Mutating a minibinder against the MOSC domain of Arabidopsis molybdenum cofactor sulfurase

The starting design is an 84-residue minibinder that sits on the MOSC domain of Arabidopsis thaliana molybdenum cofactor sulfurase through two strands and a helix. All structures and binding changes here are computed rather than measured.

Target sequence: CKLLRYSSSTSKDCLNRNKSPGLCRDLESNINFANEAQFLLISEESVADLNRRLEAKDEDYKRAHEKLNPHRFRPNLVISGGEPYGEDKWKTVKIGDNHFTSLGGCNRCQMINISNEAGLVKKSNEPLTTLASYRRVKGKILFGTLLRYEIDEKRQCWIGVGEEVNPD

Starting design: QRRLVLARFPSGVEIDDLRFRFYERGRRVYGRVEVGFVQDDRPERYVVRFAARTRREAARKVRRFLPEALRYDGDLADFLRRLQ

The binder's first strand pairs backbone to backbone with target Asn76, Val78 and Ser80, and its second with target Cys157 and Ile159. The helix runs from target Glu153 and Ile151 across to Ala37 and Phe39. Each step mutates the reference, meaning the best binder so far.

1. With valine in place of Asp73 and aspartate in place of Gln84, the modelled interaction gets weaker. Neither original loop residue has a steady target contact, and the mutant cannot be placed reliably, so contacts do not explain the loss. The reference stays.

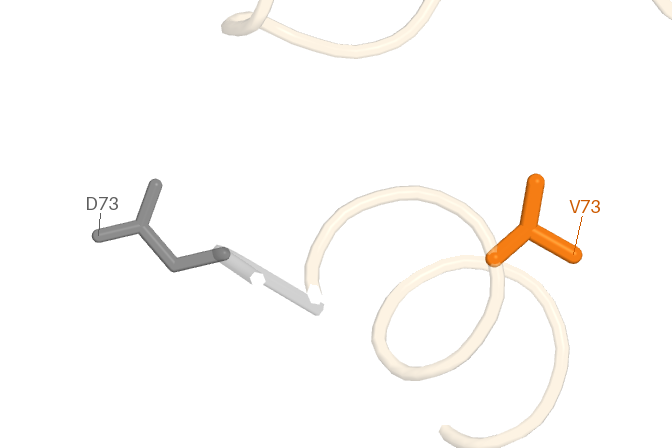
Valine in place of Asp73, with the old binder laid onto the new pose, the old side chain gray and the new one orange; target residues, blue in close-ups, are too distant to appear. Each close-up shows one of several predicted models, with close polar atoms joined by dashes; the text goes by what most predictions agree on, which may be fewer bonds.

2. Methionine in place of Ala59, together with isoleucine in place of Leu66, is predicted to be deleterious. In the reference helix, Ala59 grazes target Ile151 and Glu153, while Leu66 rests on target Ala37. Crowding or isoleucine's lower helix propensity could be responsible, but the mutant's pose is too uncertain to tell. Both mutations are dropped.

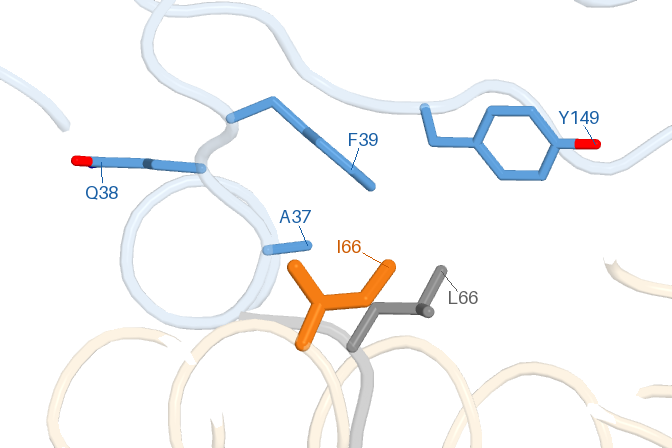
Isoleucine in place of Leu66, with target Ala37, Gln38, Phe39 and Tyr149.

3. Isoleucine in place of Leu18 and alanine in place of Arg64 probably make the modelled interaction weaker. Binder Leu18, on the second strand, lies against target Phe39 and Ile159, whereas Arg64 on the helix has no consistent partner. No dependable pose emerges for comparison, and the reference is unchanged.

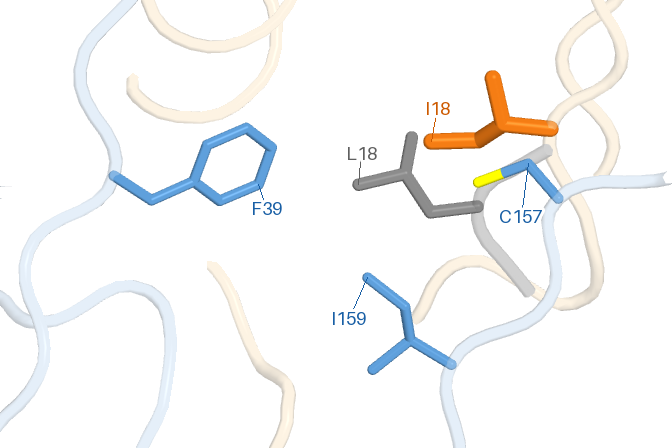
Isoleucine in place of Leu18, with target Phe39, Cys157 and Ile159.

4. Isoleucine in place of Phe20 is expected to enhance affinity greatly. This second-strand position keeps its backbone hydrogen bond to target Cys157 and its packing against Tyr149, but leaves Ile159. On the binder helix, Leu66 and Leu70 now reach target Gln38, and Arg71 bonds to the backbone of target Ala37. The smaller side chain may let the helix settle more favorably. This becomes the reference.

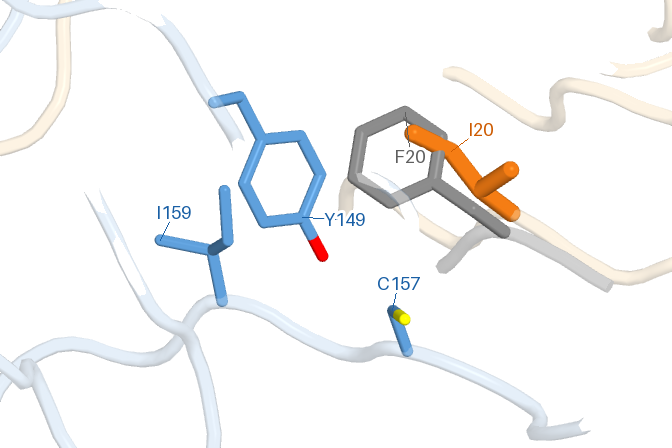
Isoleucine in place of Phe20, with target Tyr149, Cys157 and Ile159.

5. With serine in place of both Gln1 and Leu6, the modelled interaction gets much weaker. Binder position 1 stays at the fringe, and Ser6 keeps the first strand's backbone bond and packing with target Val78. Nearby, binder Arg3 loses its salt bridge to target Glu164, and binder Val5 loses packing against target Glu44 and Val78, suggesting a less well seated strand. The pair is not kept.

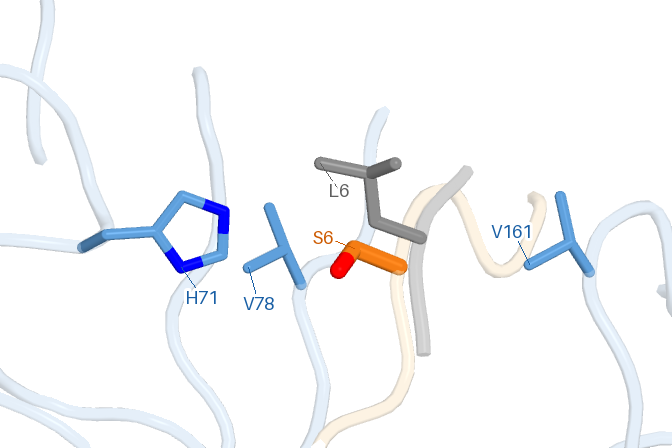
Serine in place of Leu6, with target His71, Val78 and Val161.

6. Glutamate in place of Gln1 plus isoleucine in place of Arg2 is predicted to be strongly deleterious. Binder Ile2 preserves the contacts with target Gly82, Trp90 and Val165 and adds Ile79. However, binder Glu1 brings a negative charge close to target Glu164, which loses its salt bridge with binder Arg3. Repulsion is a plausible cause, though neither mutation is tested alone. The reference stands.

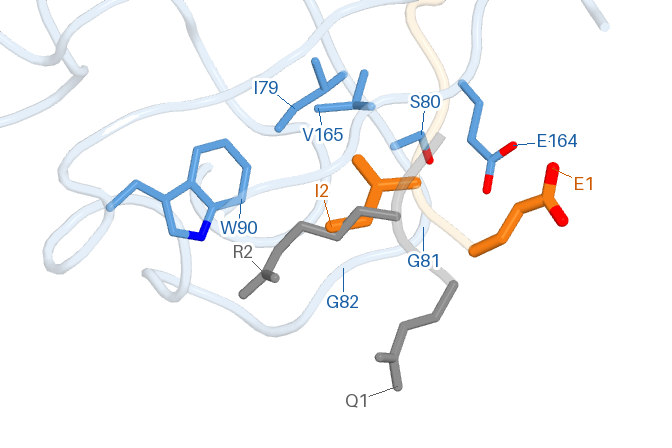
Glutamate in place of Gln1 and isoleucine in place of Arg2, with target Ile79, Gly82, Trp90, Glu164 and Val165.

7. Asparagine in place of Pro67 and methionine in place of Leu70 make the modelled interaction stronger. Where the proline leans on target Gln38, asparagine hydrogen-bonds to the backbone of target Phe33 and Gln38 and touches Ala34 and Ala37. Binder Met70 retains contact with target Phe39 and Asn76, and its backbone also bonds to target Arg25. A polar amide suits exposed backbone, and removing proline may also relax the helix. Both mutations carry forward.

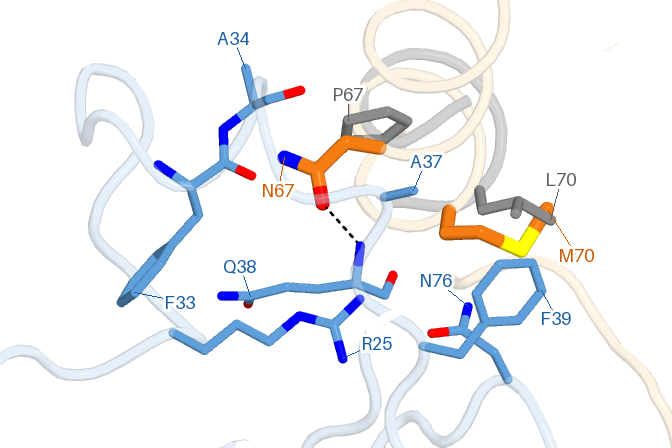
Asparagine in place of Pro67 and methionine in place of Leu70, with target Arg25, Phe33, Gln38, Phe39 and Asn76.

8. Serine in place of both Gln1 and Leu6, applied to this reference, is predicted to be beneficial. Binder Ser1 remains peripheral, Ser6 still pairs with target Val78, and Arg3 again loses its bridge to target Glu164. Unlike in step 5, binder Val5 appears to keep its packing. The contacts show no clear source of the gain, but the same pair evidently behaves differently once the helix has changed. Both serines join the reference.

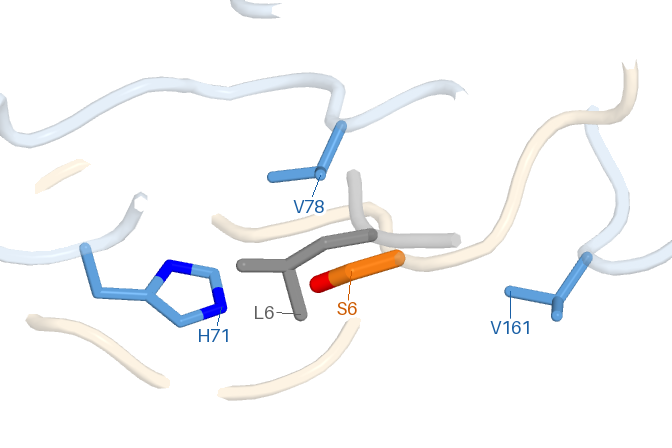
Serine in place of Leu6, beside target His71, Val78 and Val161.

9. Tryptophan in place of Val5 with tyrosine in place of Arg19 is predicted to be about neutral. Binder Trp5 adds a hydrogen bond to target Glu44, and binder Tyr19 adds one to target Trp158. Meanwhile, binder Asp17 loses its bond to that tryptophan, and binder Leu18 its backbone pairing with target Ile159. The gains and losses on these strands may cancel, and neither mutation is retained.

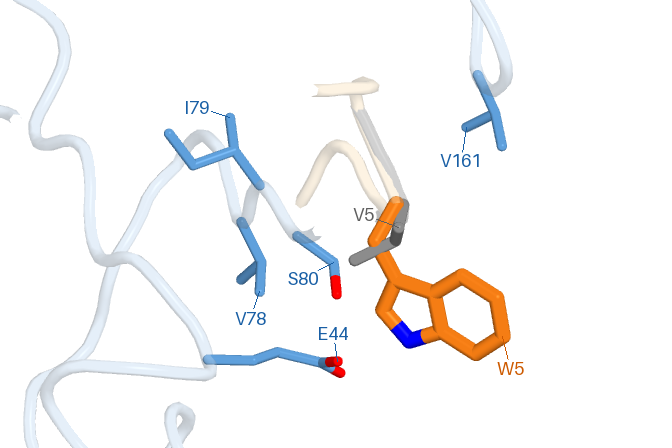
Tryptophan in place of Val5, with target Glu44, Val78, Ile79 and Ser80.

10. Leucine in place of Met70 is expected to reduce affinity. Both side chains lie against target Phe39 and Asn76, and leucine also touches target Ala37, so lost contacts are not the explanation. Methionine's flexible, unbranched chain may simply fit this surface better. The reference keeps Met70.

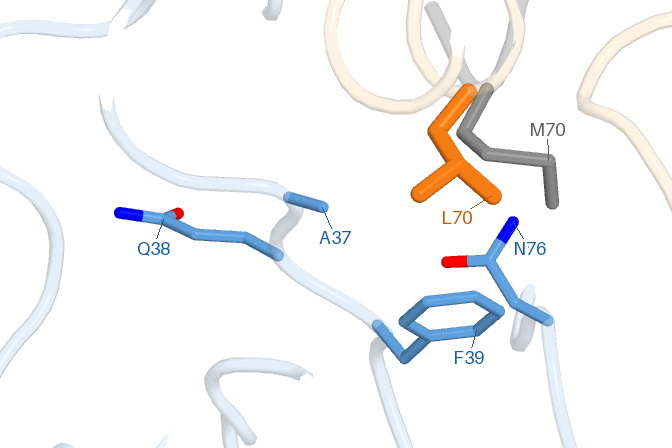
Leucine in place of Met70, with target Ala37, Gln38, Phe39 and Asn76.

11. With isoleucine in place of both Leu18 and Tyr46, the modelled interaction gets stronger. Binder Ile18 keeps the backbone bond to target Ile159 and restores the packing against target Phe39 that disappears in step 7. Position 46, on the binder's fourth strand, has no steady target contact either way. A beta-branched residue suits a strand, making Ile18 a tempting explanation. Yet it is part of a probable loss in step 3, so the background or the accompanying mutation seems to matter. Both isoleucines are kept.

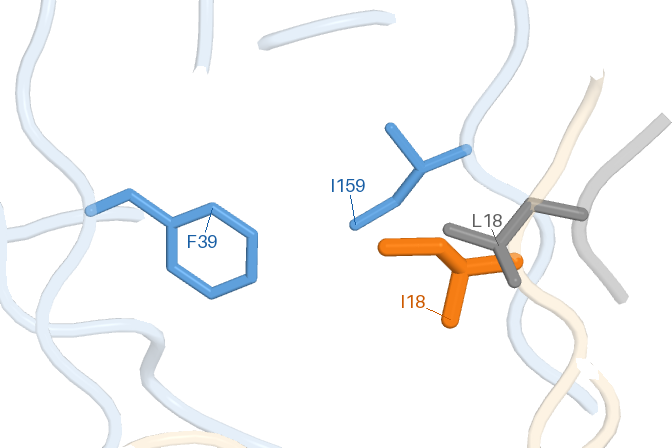
Isoleucine in place of Leu18, with target Phe39 and Ile159.

12. Proline in place of Asp16 and alanine in place of Asn67 are expected to reduce affinity sharply. Binder Ala67 touches target Asn35 and Glu36 but cannot make asparagine's hydrogen bond to the target Gln38 backbone. Position 16 only skims the target before and after, although proline could distort the second strand, where binder Ile18 loses target Phe39. Either mutation could be responsible, and both are discarded.

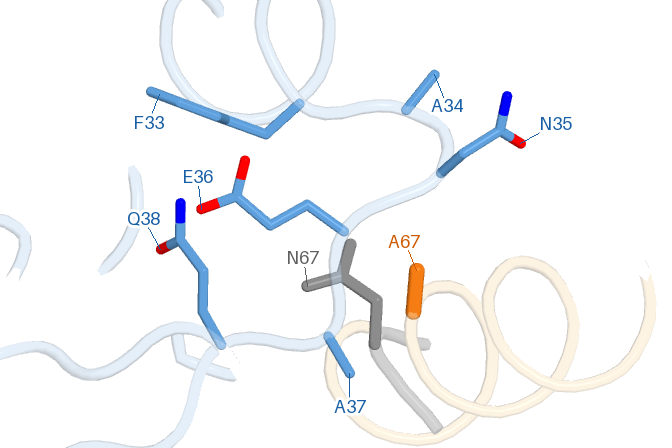
Alanine in place of Asn67, with target Phe33 through Gln38.

13. Glutamine in place of Asp17 and phenylalanine in place of Met70 leave the modelled interaction weaker. Binder Gln17 still rests on target Trp158. Binder Phe70 keeps target Phe39 and Asn76 but lacks the backbone bond to target Arg25. Binder Ile18 also loses target Phe39, and binder Asn67 its bond to target Gln38, perhaps because the rigid ring displaces its neighbors. The pair's effects are not separated, and the reference holds.

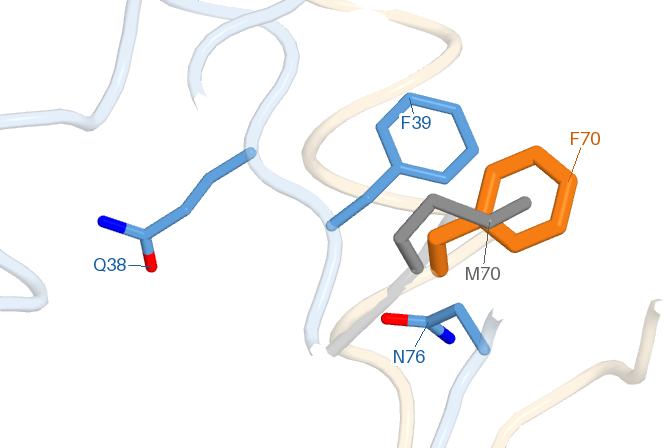
Phenylalanine in place of Met70, with target Gln38, Phe39 and Asn76.

14. Leucine in place of Met70, combined with glutamate in place of Asp73, is predicted to be strongly deleterious. Either acid at binder position 73 forms a salt bridge with target Arg74. Binder Leu70 lacks the bond to target Arg25, while binder Ile18 and Arg63 come away from target Phe39 and Ala37, respectively. The longer acid might hold its bridge at the cost of shifting the helix. Neither mutation is adopted.

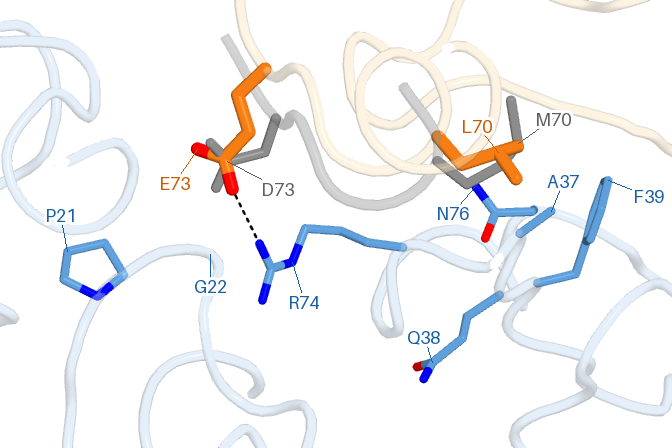
Leucine in place of Met70 and glutamate in place of Asp73, with target Ala37, Phe39, Arg74 and Asn76.

15. With leucine in place of Met70 as the only mutation, the modelled interaction gets weaker. Packing against target Phe39 and Asn76 persists, but the bond to target Arg25 goes, as does the one from binder Asn67 to target Gln38. This agrees with step 10, and the milder loss than in step 14 suggests that binder Glu73 adds a penalty there. Met70 stays.

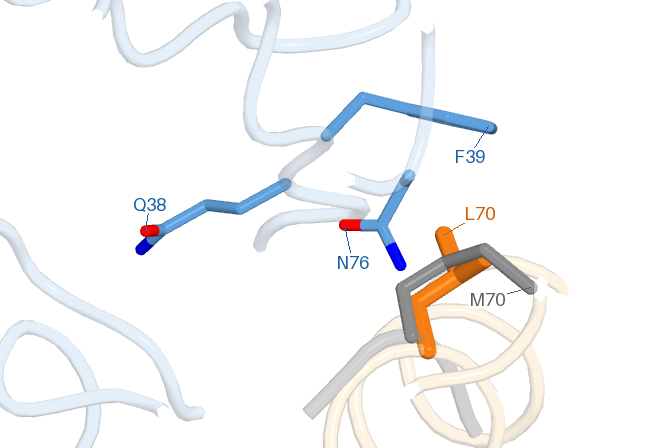
Leucine in place of Met70, beside target Gln38, Phe39 and Asn76.

The best design is the reference from step 11, which is predicted to bind far more strongly than the start. It carries Ser1, Ser6, Ile18, Ile20, Ile46, Asn67 and Met70.

Final design: SRRLVSARFPSGVEIDDIRIRFYERGRRVYGRVEVGFVQDDRPERIVVRFAARTRREAARKVRRFLNEAMRYDGDLADFLRRLQ

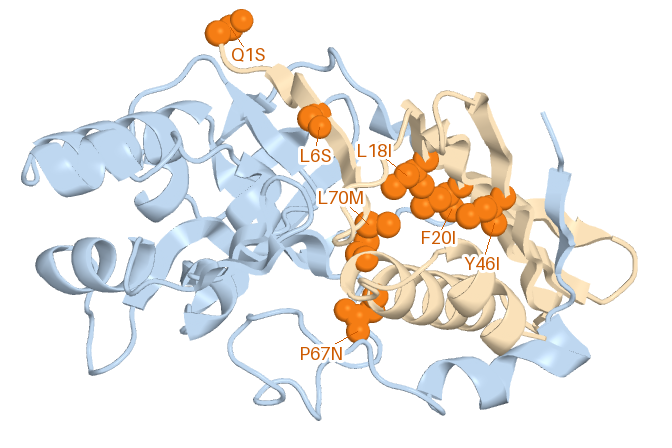
The whole final complex, with the target pale blue, the binder pale orange and side chains that differ from the start as orange spheres.

For this target, the predictions favor a binder that keeps both strands paired, one along target Asn76 to Ser80 and the other along target Cys157 to Ile159. Aliphatic side chains support that pairing, with binder Leu4 against target Leu77 and Ile95, Val5 against target Val78 and Ile79, Ile18 against target Phe39, and Ile20 against target Tyr149. Isoleucine over phenylalanine at position 20 is the clearest single gain.

On the binder helix, they favor flexible methionine over leucine at 70 and, on evidence from paired mutations, a side chain at 67 that can hydrogen-bond to the target backbone. They disfavor the combinations that put an acid near target Glu164, pair proline at binder 16 with alanine at 67, or include phenylalanine at 70 or a replacement for binder Asp73. Larger aromatics at binder 5 and 19 bring no predicted advantage together, and the serines at 1 and 6 are favored only with Asn67 and Met70 already present.